# Editing a nanobody against a Shewanella CheW-like domain-containing protein

Target, the CheW-like domain-containing protein: MIKSMLTKVINLEPRYLGLISVDMDLDAERIIIMDRISGSILNNTLRPQSGISKTIVSKNYTTLNNIIVGIVDDNMTYNCKFIDGIQAELVDANTVDISQ

Starting nanobody binder, numbered sequentially along its chain: EVQLQASGGGFVQPGGSLRLSCAASGSSFRLWTMGWFRQAPGKEREFVSAISAFDPDKSYYADSVKGRFTISRDNSKNTVYLQMNSLRAEDTATYYCAPGATPNGPGLYDYWGQGTQVTVSS

All structures and binding effects here are model predictions, so experiments might show something different.

## S27G, A53I and F54R

Do S27G, A53I and F54R make a stronger binder, a weaker one, or neither? A far weaker one is predicted, with no reliable placement on the target. Binder S27 and A53 originally make only glancing contact, while F54 in CDR2 rests against target V22, V69, I71, K81 and I83. Charged arginine probably suits that largely hydrophobic patch poorly.

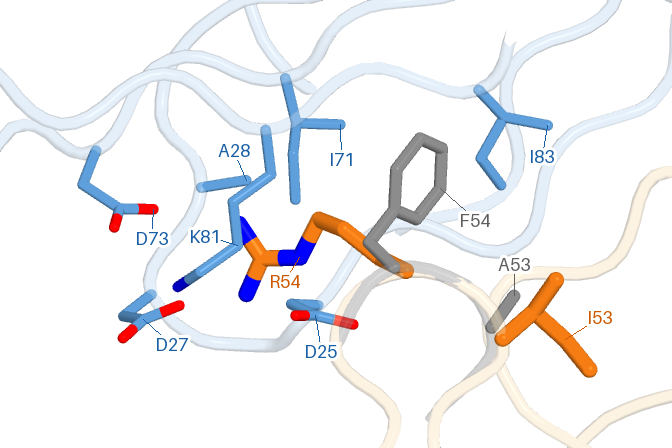
F54R and A53I overlaid on the earlier pose near target I71, K81 and I83, with old side chains gray, new ones orange and target residues blue. In every panel, a dashed line is a polar contact in that particular model; a bond that most other predictions lack is treated as absent in the text.

## L31F and K58Q

What would you expect from L31F and K58Q? Expect much weaker binding, with no clear bound arrangement. In the parent sequence, L31 in CDR1 nestles against target V22, V69, I83 and I86, and binder K58 forms salt bridges with target D25 and D27. Phenylalanine may crowd the hydrophobic site, while neutral glutamine cannot pair charges.

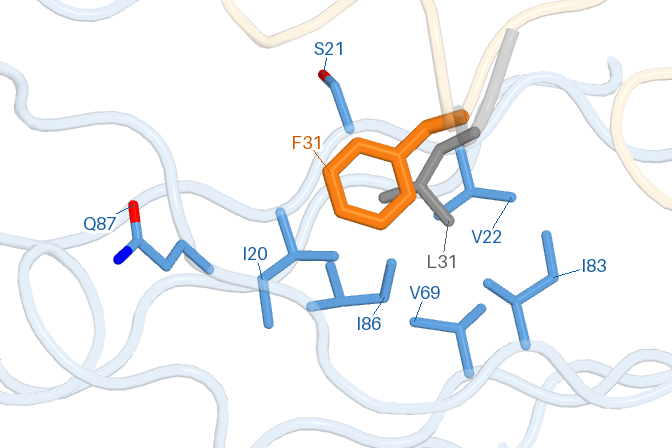
L31F beside target V22, V69, I83 and I86.

## A53L and G100R

Would A53L and G100R raise or lower predicted binding? Lower it sharply, leaving the binder's position uncertain. Binder A53 originally grazes target I83, and G100 in CDR3 grazes target D23. Such light contacts explain little, though larger side chains may lack room.

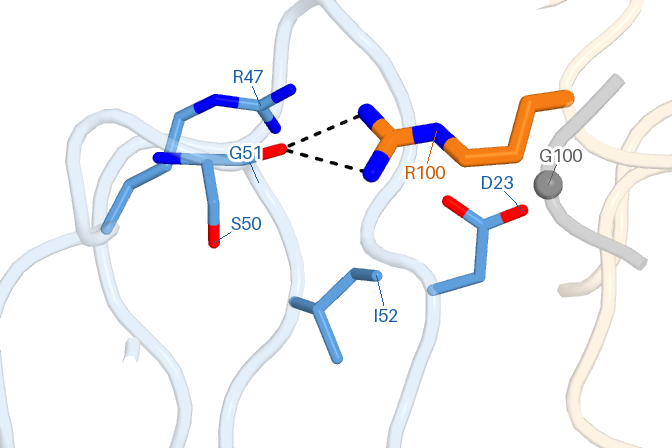
G100R near target D23, R47 and I52.

## L31W and Y109F

What do L31W and Y109F mean for target engagement? Far weaker engagement is predicted, without a dependable pose. Binder Y109 has no lasting contact to lose, whereas L31 combines hydrophobic packing with a backbone hydrogen bond to target D23. Bulky tryptophan could disturb both.

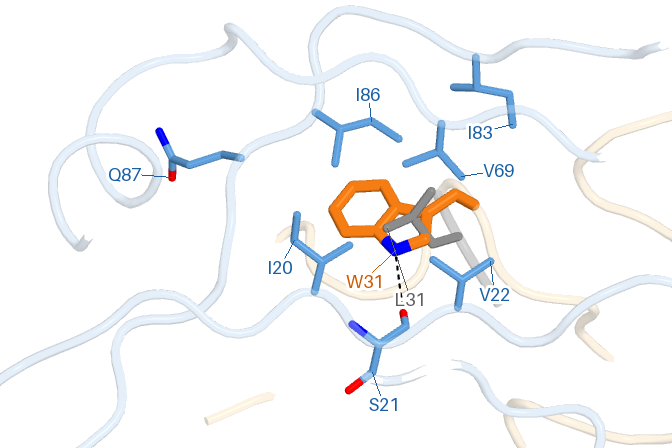
L31W beside target V22, V69 and I86.

## L31F, F54R and Y109I

Are L31F, F54R and Y109I predicted to improve on the parent sequence? No, they are a large setback, and no convincing complex emerges. Binder L31 and F54 both cover target V22, V69 and I83, so enlarging one and charging the other plausibly spoils their shared fit.

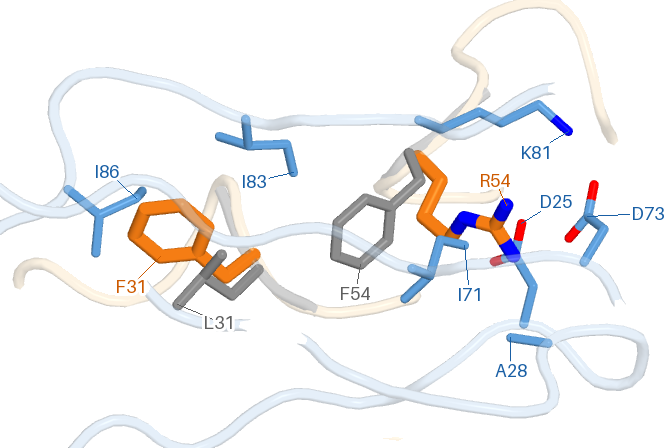
F54R and L31F overlaid on the earlier pose near target I71, I83 and I86.

## T33R and S52N

Where do T33R and S52N belong: stronger, weaker or unchanged? Stronger, by prediction, and both enter the parent sequence. Binder T33 in CDR1 hydrogen-bonds to target D23. Its replacement, R33, forms a salt bridge and a backbone hydrogen bond there, bonds to the backbone of target M24, and lies along target D23 to L26. A long, positive side chain seems suited to this acidic stretch.

Binder N52 trades serine's hydrogen bond to target D25 for packing. That aspartate gains hydrogen bonds from the backbones of binder A53 and F54 but loses its salt bridge with binder K58. Either edit could be responsible for the gain.

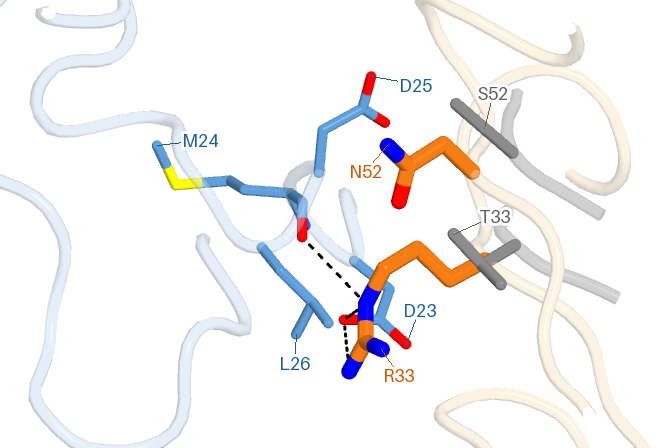
T33R and S52N beside target D23, M24, D25 and L26.

## S27P, F54G and P99D

What should follow from S27P, F54G and P99D? Expect far weaker binding, with placement unresolved. Glycine removes the binder's ring from the hydrophobic patch, a likely cost. Binder P99 also skims target D23, so an aspartate there could be repelled.

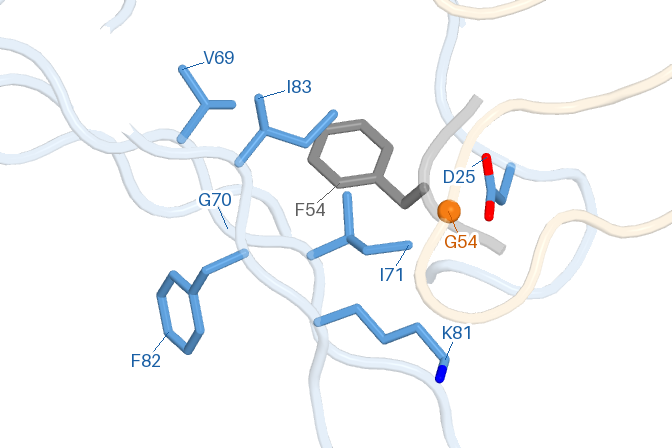
F54G overlaid on the earlier pose near target V69, I71 and I83.

## N52F and A53F

Would N52F and A53F move predicted binding up or down? Far down. Binder F52 extends packing from target D25 to M24 and L26, while binder F53 meets target I83 instead of bonding to D25. However, binder L31 loses target V69 and I83, and binder R30 loses its hydrogen bond to target D84. The new rings may displace CDR1, outweighing an added salt bridge between binder D55 and target K81.

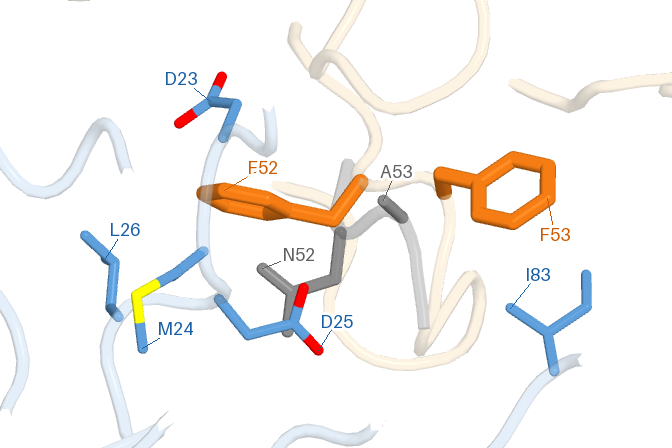
N52F and A53F near target M24, D25, L26 and I83.

## S27T and G100N

How would S27T and G100N affect engagement? Little change is predicted, so neither is kept. Binder T27 brushes target Q87 as serine does. Binder N100 keeps glycine's backbone bond to target D23, adds hydrogen bonds to target D23 and S50, and contacts target I52. Binder R33 now sits near the similarly positive target R47, which may offset these gains.

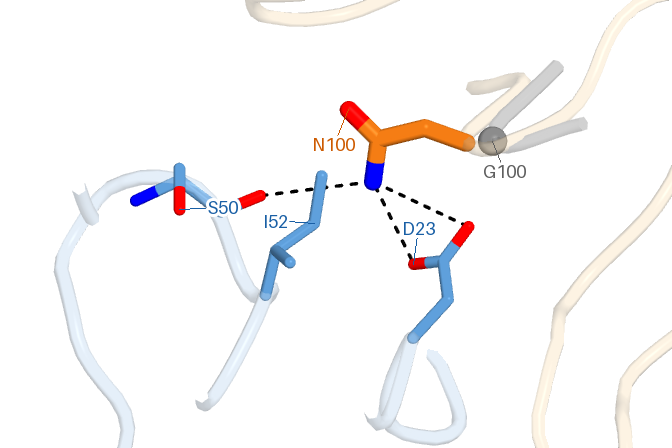
G100N beside target D23, S50 and I52.

## A53Y and P106T

Is the variant with A53Y and P106T an improvement? No, predicted binding falls. Binder Y53 preserves the backbone bond to target D25, and position 106 makes no lasting contact either way. Binder R30 and W32 lose hydrogen bonds to target D84 and S21, and binder L31 loses target I83, suggesting that bulk at 53 unsettles CDR1.

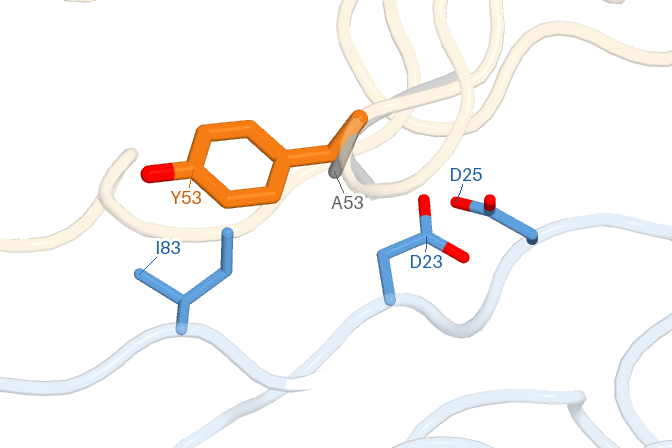
A53Y near target D23, D25 and I83.

## A53K and T102V

Do A53K and T102V leave the binder stronger, weaker or the same? Much weaker, in a prediction that yields no trustworthy pose. The parent's A53 bonds through its backbone to target D25, while its T102 hardly reaches target L26. Lysine may be too long here despite the nearby negative charge.

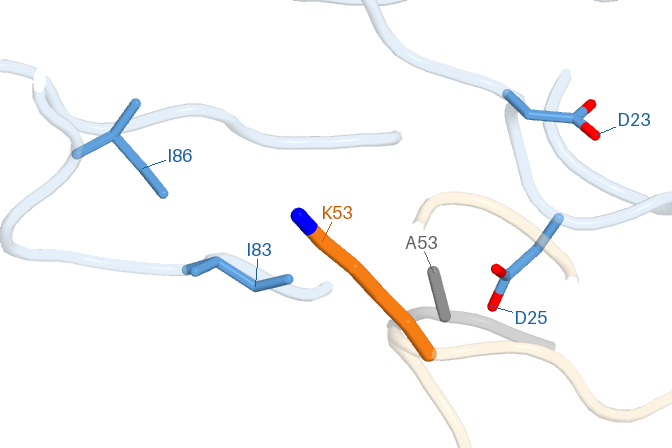
A53K overlaid on the earlier pose near target D23, D25 and I83.

## D55F and L108N

What would you anticipate from D55F and L108N? Expect roughly unchanged binding, so the parent sequence stays. Binder F55 retains aspartate's backbone bond to target D25 and contact with K81, and also reaches target I71. Binder N108 newly grazes target I52. The extra hydrophobic contact appears to offer little.

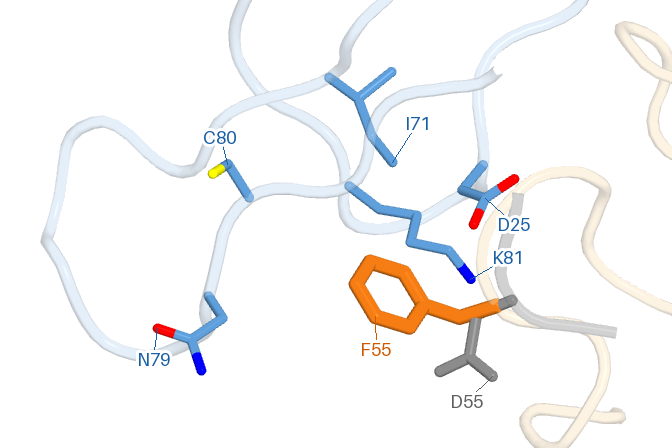
D55F beside target D25, I71 and K81.

## N52Q and F54S

Should N52Q and F54S raise or lower binding? A steep drop is predicted, with no well-defined complex. Small, polar serine probably cannot replace binder F54 against the hydrophobic patch, and glutamine may also upset the fit of binder position 52 against target D25.

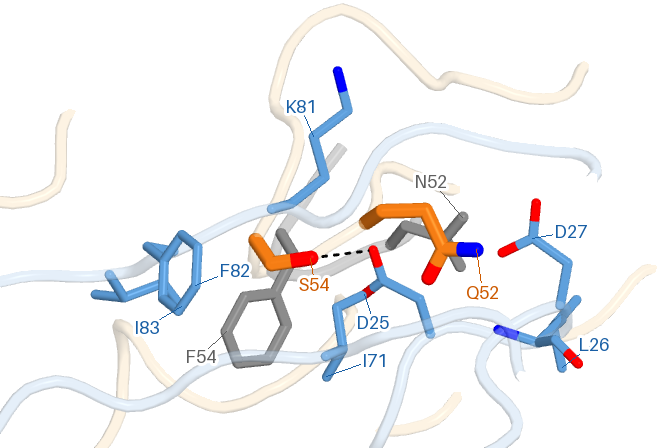
F54S and N52Q near target D25, I71 and I83.

## R30S and N52P

What happens to engagement with R30S and N52P? It is predicted to strengthen, and both edits are carried forward. Binder S30 gives up arginine's hydrogen bonds to the backbone of target D84 and G85 and only skims I83 and I86. Binder P52 still rests on target D25, while binder R33 gains a backbone hydrogen bond to target D23 but sheds some packing. These contacts do not readily explain the gain, though proline may hold CDR2 in a useful shape.

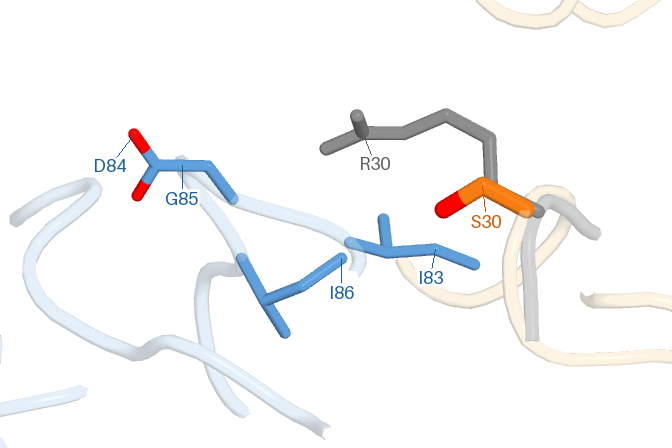
R30S beside target I83, D84, G85 and I86.

## S27T and F54Y

Do S27T and F54Y improve on the parent sequence? No, computed binding is far worse and the pose is in doubt. Binder S27 touches the target only lightly, and S27T appears tolerated in an earlier step, so suspicion falls on tyrosine. Its hydroxyl may be hard to accommodate where binder F54 meets target V22, V69 and I71.

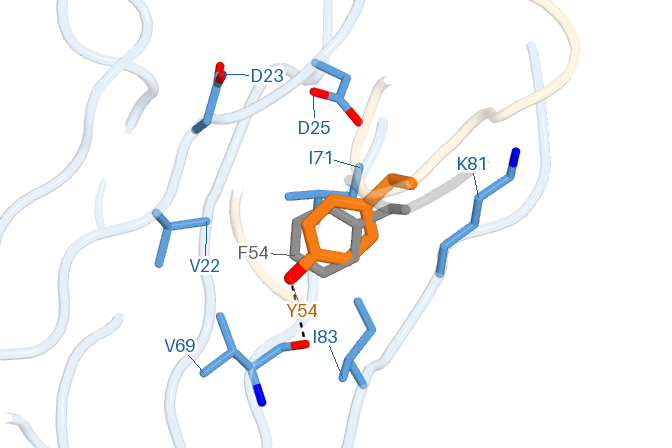
F54Y near target V22, V69, I71 and I83.

## M34H, P106S and D110A

Do M34H, P106S and D110A give a stronger, weaker or equivalent binder? A stronger one is predicted, and all are kept. None of these binder positions contacts the target steadily before or after, though binder F54 now also meets target G70. The contacts leave the gain largely unexplained; an indirect effect on loop shape is possible.

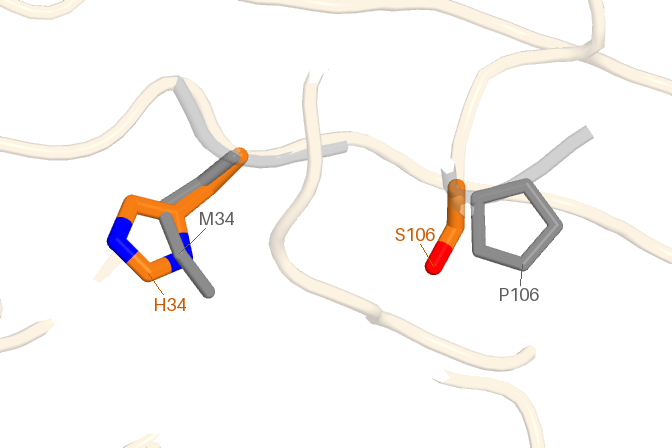
M34H and P106S, with no target residue near enough to draw.

## What this target wants

The best design carries R30S, T33R, M34H, S52P, P106S and D110A and is predicted to bind far better than the start: EVQLQASGGGFVQPGGSLRLSCAASGSSFSLWRHGWFRQAPGKEREFVSAIPAFDPDKSYYADSVKGRFTISRDNSKNTVYLQMNSLRAEDTATYYCAPGATPNGSGLYAYWGQGTQVTVSS

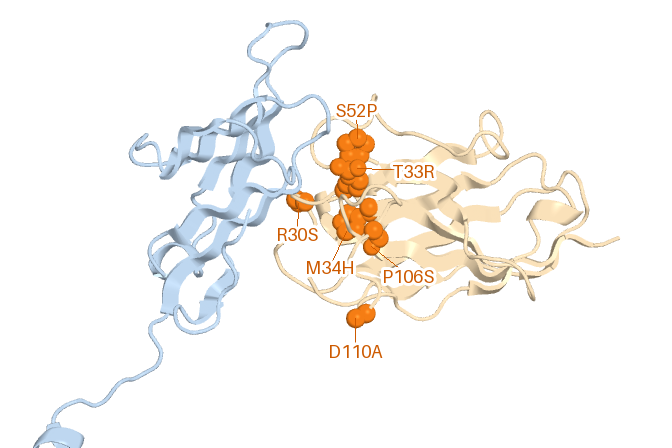
The whole final complex, with the target pale blue, the binder pale orange and side chains changed from the start as orange spheres.

The predictions favor leucine at binder position 31 and phenylalanine at 54, together covering the hydrophobic patch of target V22, V69, I71, I83 and I86. Binder W32 adds packing against target I52 and a hydrogen bond to the backbone of target S21.

They also favor positive side chains facing the acidic stretch, with binder R33 pairing with target D23 and binder K58 with target D27. Compact residues suit binder positions 52 and 53, where the backbone from 53 to 55 holds target D25.

The predictions argue against larger rings at binder position 31, bulk at 53 and replacing F54, although each is tested only alongside other edits. Added contacts alone do not ensure better predicted binding.